Student: How does a binder grip a site that mixes an exposed strand edge, greasy side chains and charged loops? The target is a DUF1840 domain-containing protein from Pseudomonadota, and the binder is a 91-residue minibinder.

Target: MLVRFDSKVGAFSMFEKDARTMIKLMGHSDTIPGAILGADVEKTLQTFQTSLNEVAKQETQDRSTKSDDEEAEESVSVNRRAYPMLELLKKAAKHTETVMWDFDEKLV

Starting binder: GVTIEEVEDILRRFYSKQKGVKLRIYKREGNTLYFTIRVNGKELEGTLELDENDDVFIEFWYNDDYIFLSMEADEMDEELDDFVEFLRRLQ

Tutor: It has to satisfy backbone hydrogen bonds and cover nonpolar surface without stranding charges. All structures and outcomes here are computed by comparing predicted interfaces, not measured. Swaps are in the binder, the residues they touch are the target's, and each step is judged against the current lead.

Student: What about S70A/E72K? Ser70 hydrogen-bonds to target Asp18, while Glu72 only grazes the Glu74–Val76 loop.

Tutor: It ranks higher and becomes the current lead. Ala70 rests on Val76, and Lys72 on Ser75 and Val76. Removing an acid near Glu74 may help, though neither swap is tested alone.

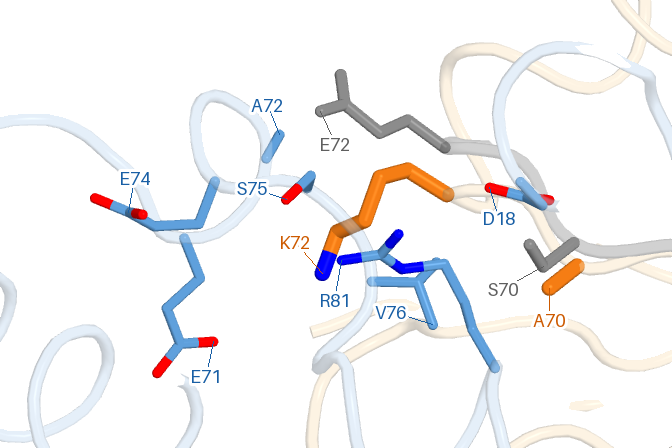
S70A/E72K near target Asp18, Glu74, Ser75 and Val76, with old side chains gray, new ones orange and the target blue. Dashes in these pictures mark polar contacts in a single prediction; the description keeps to bonds found in a majority of the models.

Student: And D65S/D77T/E79D? Asp65 pairs with target Arg4, Asp77 has no steady partner, and Glu79 meets Phe15 and Lys17.

Tutor: The ranking holds level, so the current lead stays. Asp79 keeps both partners, while Ser65 gives up the salt bridge, which therefore looks dispensable.

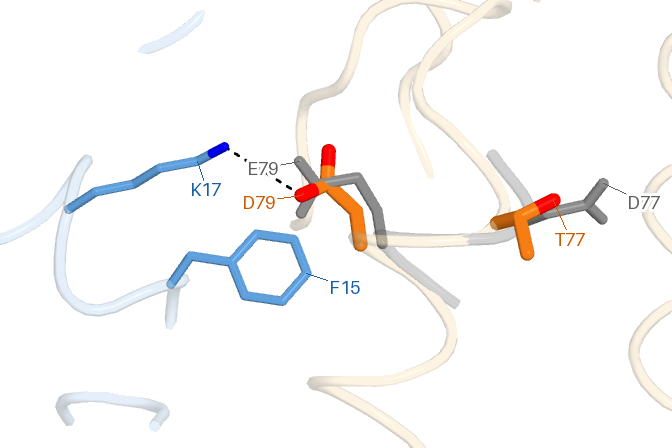
E79D and D77T, with target Phe15 and Lys17.

Student: Y62F/D74P/F86K? Here only Phe86, in the second helix, has steady contacts: target Leu2, Asp104 and Lys106.

Tutor: This ranks far lower. Lys86 retains only Leu2, and binder Phe83 loses Phe15. A charged chain probably covers this patch poorly, though proline could also disturb the helix.

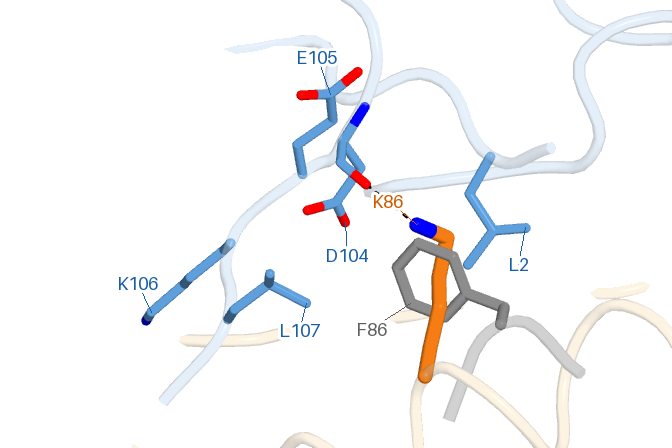
F86K beside target Leu2 and Asp104 through Leu107.

Student: L44I/D54K/F68Y? The first two lack steady contacts; Phe68, on the fifth strand, pairs backbones with target Ser13 and lies against Arg81 and Pro84.

Tutor: Predicted binding is about unchanged, and nothing carries forward. Tyr68 keeps Ser13 and Pro84, touches target Tyr83 and hydrogen-bonds to Arg80's backbone. Either ring seems to fit.

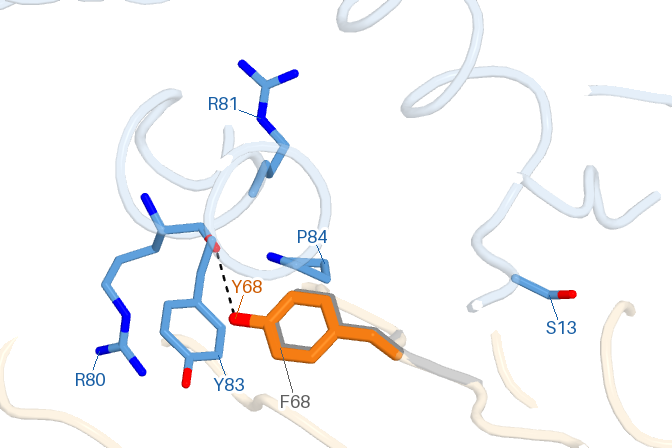
F68Y with target Ser13, Arg80, Arg81, Tyr83 and Pro84.

Student: F57Y/K72R/E79Q? Phe57 covers target Val76 and Arg80, Lys72 lies along the loop, and Glu79 bridges to Lys17.

Tutor: They are predicted to impair binding. Arg72 stays on the loop, but Tyr57 and binder Ala70 lose Val76, and neutral Gln79 forms no salt bridge. Either loss could matter.

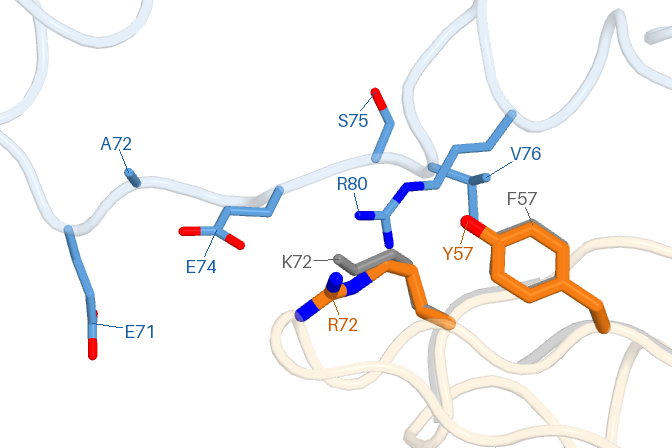
K72R and F57Y near target Glu74, Ser75, Val76 and Arg80.

Student: Y66N/A70G/D74S? Tyr66 sits on target Phe12 and pairs backbones with Ser13, Ala70 touches Val76, and Asp74 has no regular partner.

Tutor: The design ranks much lower. Asn66 keeps both contacts, while Gly70 hardly reaches Val76. Plausibly the smaller side chains bury less surface, and glycine loosens the strand.

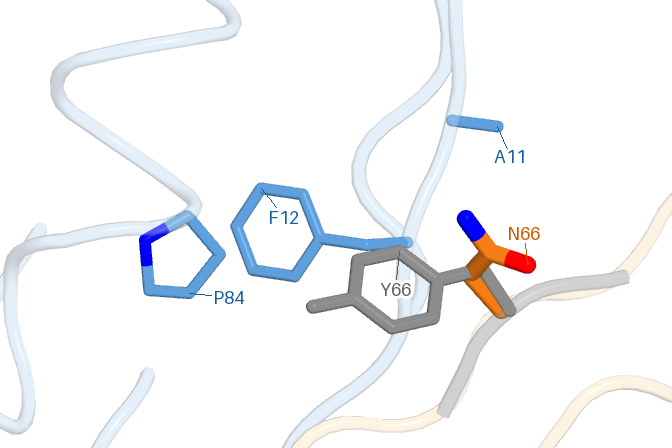
Y66N beside target Ala11, Phe12 and Pro84.

Student: E59D/D65S/L90V? Glu59 makes no lasting contact, Asp65 pairs with target Arg4, and Leu90 touches Lys106.

Tutor: This set is predicted to improve binding, and all three join the current lead. Ser65 merely brushes Arg4, but Val90 and binder Tyr62 and Ile67 settle on Leu107, while binder Arg89 hydrogen-bonds to Glu105's backbone. The target's tail seems better seated, though no single swap can take credit.

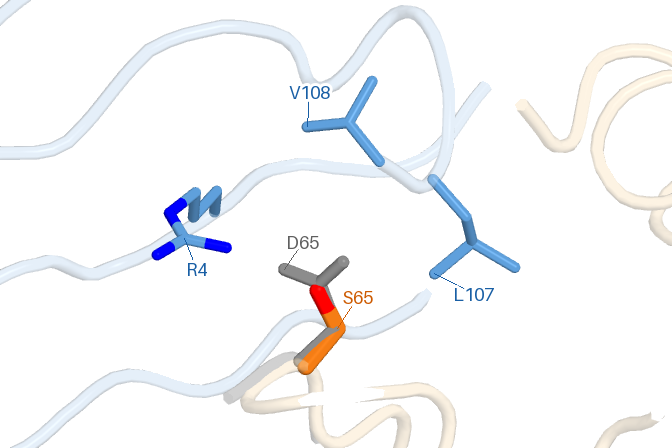
D65S with target Arg4, Leu107 and Val108.

Student: F86G/R89K/Q91I? Phe86 now spans target Leu2 and Asp104 through Leu107, Arg89 holds Glu105, and Gln91 touches Lys106 and pairs backbones with Leu107.

Tutor: Predicted binding is greatly impaired. Gly86 and Lys89 lose hold of the target, and Ile91 touches Leu107 without the hydrogen bond. Much of the tail's support apparently disappears.

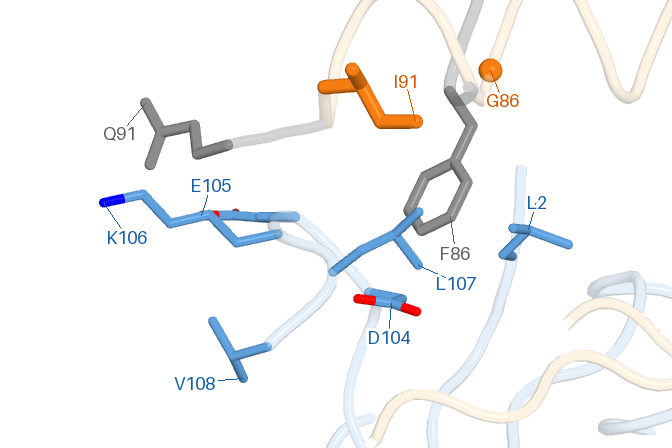
F86G and Q91I near target Leu2 and Asp104 through Val108.

Student: F57Y/F68D? Those rings cover target Val76 and Arg80, and Arg81 and Pro84, respectively.

Tutor: The pair ranks lower. Tyr57 loses Val76; Asp68 keeps Ser13 and Pro84 but loses Arg81. Despite the nearby arginines, this spot seems to prefer a ring to an acid.

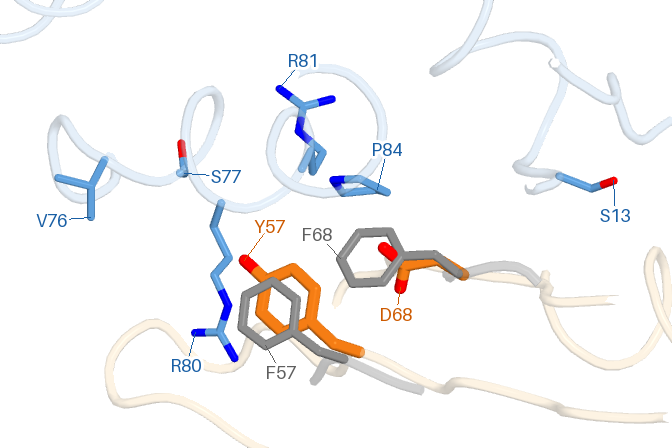
F68D and F57Y with target Ser13, Val76, Arg80, Arg81 and Pro84.

Student: A70E/F86Y/V90A? Ala70 now only skims the target, Phe86 spans Leu2 and the tail, and Val90 touches Leu107.

Tutor: It ranks far lower, even though Glu70 bridges to Arg81 and Tyr86 hydrogen-bonds to Asp104. Ala90 shifts to Lys106, binder Ile67 loses Leu107, and Arg89 loses Glu105. The new polar bonds may not repay the disturbed packing.

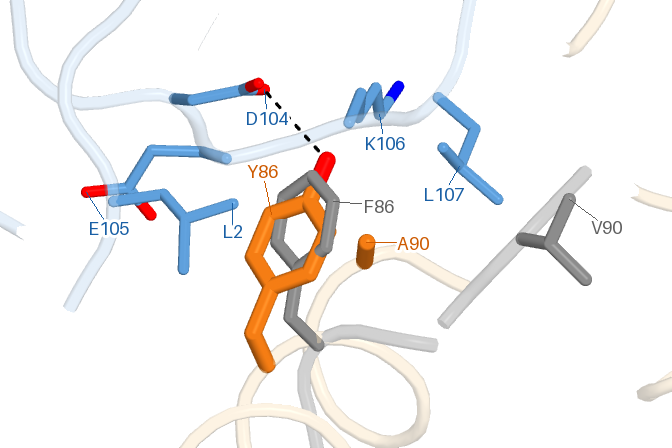
F86Y and V90A beside target Leu2 and Asp104 through Leu107.

Student: F57Y/K72P/F86W? Phe57 covers target Val76 and Arg80, Lys72 touches Glu74 and Ser75, and Phe86 lies against Leu2 and the tail.

Tutor: It ranks about the same and is not kept. Tyr57 retains Val76 this time and hydrogen-bonds to Arg80, Pro72 keeps the loop, and Trp86 covers Met1, Leu2 and Asp104. These may offset losses elsewhere, including binder Glu49's bridge to Arg80.

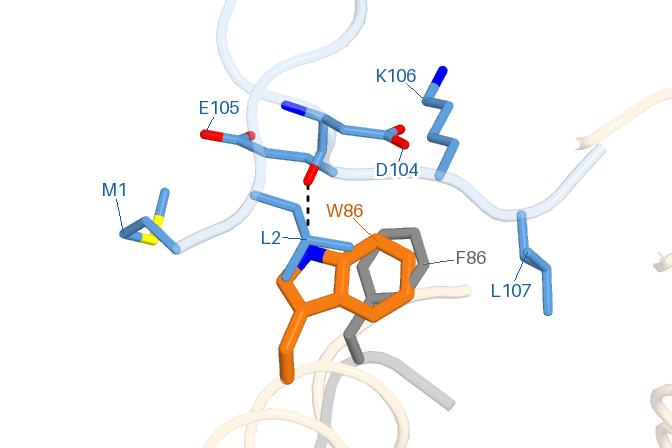
F86W with target Met1, Leu2 and Asp104 through Leu107.

Student: F57N/F86I/R89E? That replaces the same two rings, plus the arginine holding target Glu105's backbone.

Tutor: A large predicted impairment follows. Asn57 and Glu89 make no steady contact, and Ile86 reaches only Met1 and Leu2. Lost ring surface is a likely cause, and Glu89 may repel the tail's acids.

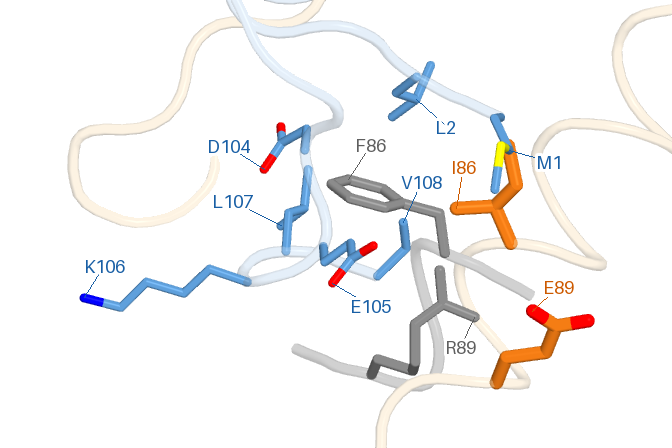
F86I and R89E near target Met1, Leu2 and Asp104 through Val108.

Student: Y66I/V90G? Tyr66 rests on target Phe12, and Val90 on Leu107.

Tutor: This falls far lower in rank. Ile66 keeps the Ser13 backbone bond but loses Phe12, and Gly90 leaves Leu107. Strand pairing seems insufficient without side-chain cover.

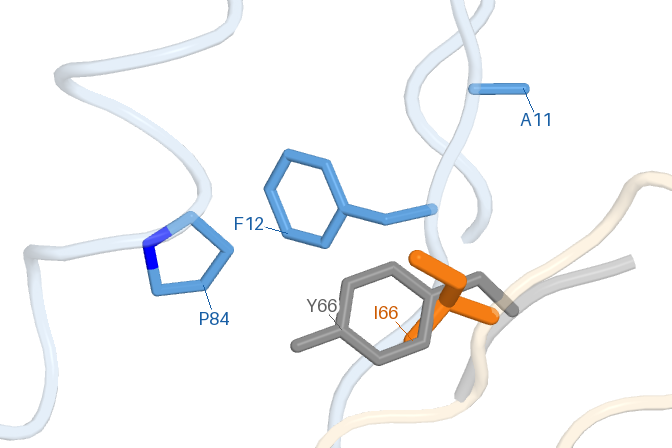
Y66I beside target Ala11, Phe12 and Pro84.

Student: A70S/K72E/E79D? Ala70 skims target Val76, Lys72 touches Glu74 and Ser75, and Glu79 meets Phe15 and Lys17.

Tutor: The ranking barely moves, and the current lead stands. Ser70 touches Val76, Glu72 hydrogen-bonds to Ser75's backbone, and Asp79 keeps its partners. Undoing the first step costs little here, which cautions against a simple charge explanation for that gain.

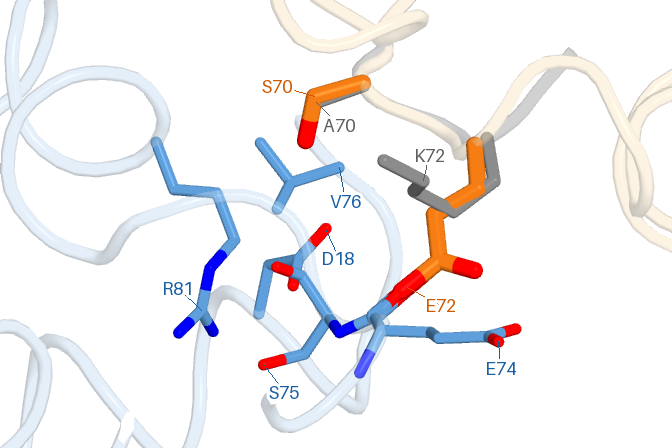
A70S and K72E with target Asp18, Glu74, Ser75, Val76 and Arg81.

Student: D55L/N63A/Y66F? Asp55 touches target Val76, Asn63 grazes Val108, and Tyr66 sits on Phe12.

Tutor: These are predicted to impair binding. Leu55 moves to target Ser77, Ala63 loses touch, and Phe66 keeps tyrosine's contacts. Binder Tyr62 and Ile67 lose Val108 and Leu107, respectively, which might contribute.

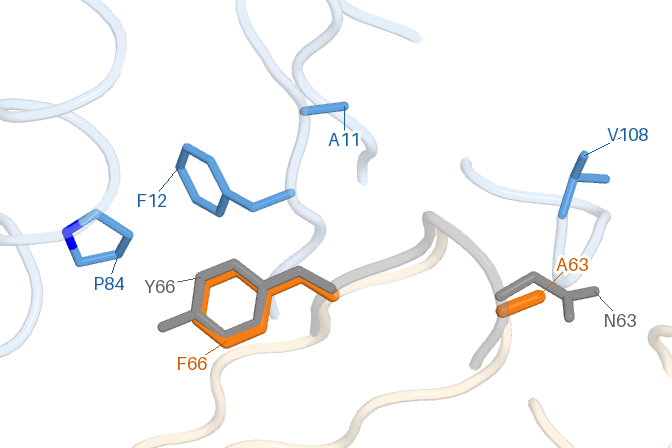
Y66F and N63A near target Ala11, Phe12, Pro84 and Val108.

Student: Y66F/F68I? Both pair backbones with target Ser13, with Tyr66 on Phe12 and Phe68 on Arg81 and Pro84.

Tutor: The result ranks lower. Both backbone bonds survive, but Ile68 trades Arg81 for Phe12, and binder Glu49 loses Arg80. Phe66 appears in two lower-ranked designs, hinting that tyrosine's hydroxyl matters, although its contacts do not show why.

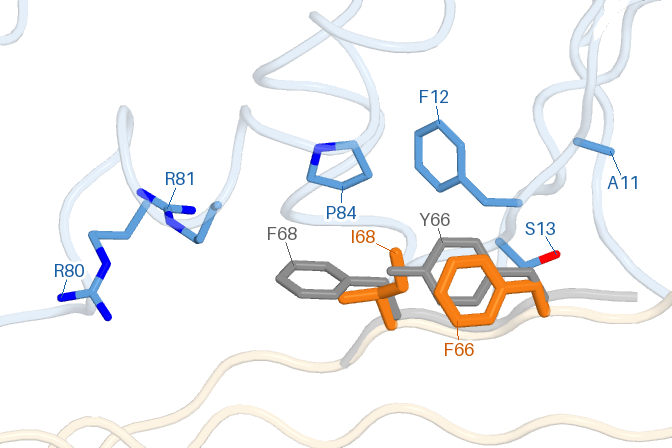
F68I and Y66F with target Phe12, Ser13, Arg80, Arg81 and Pro84.

Student: Which design comes out best?

Tutor: The one carrying E59D/D65S/S70A/E72K/L90V. It ranks far higher than the start, with a confidently predicted interface.

Final binder: GVTIEEVEDILRRFYSKQKGVKLRIYKREGNTLYFTIRVNGKELEGTLELDENDDVFIDFWYNDSYIFLAMKADEMDEELDDFVEFLRRVQ

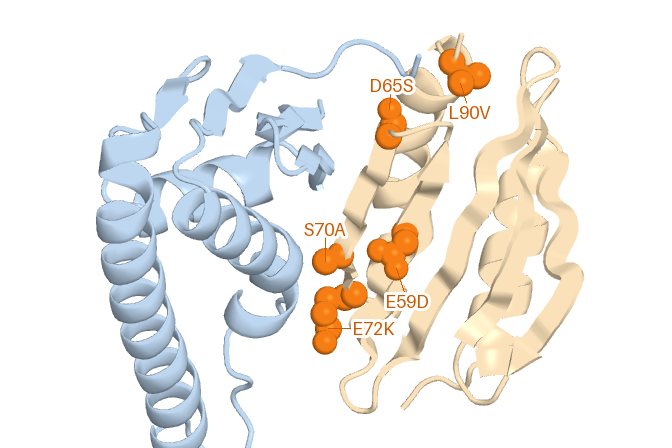
The whole final complex, with the target pale blue, the binder pale orange and changed side chains as orange spheres.

Student: So what does this target want?

Tutor: The predictions favor a binder strand paired with target Ser13, carrying tyrosine at 66 over Phe12 and phenylalanine or tyrosine at 68 against Pro84. They favor a ring at 57 covering Val76 and Arg80, and phenylalanine, or perhaps tryptophan, at 86 over Leu2. Binder Ile67, Arg89, Val90 and Gln91 hold the target's tail, while Leu69 and Phe83 cover Phe15. Acids at binder 49 and 51 face Arg80, and one at 79 faces Lys17; positions 65 and 72 look more tolerant.

Since the swaps come in groups, individual blame is uncertain. Still, the predictions weigh against replacing those rings with small, aliphatic or charged side chains, shrinking position 90 below valine, and trading nonpolar packing for extra polar bonds.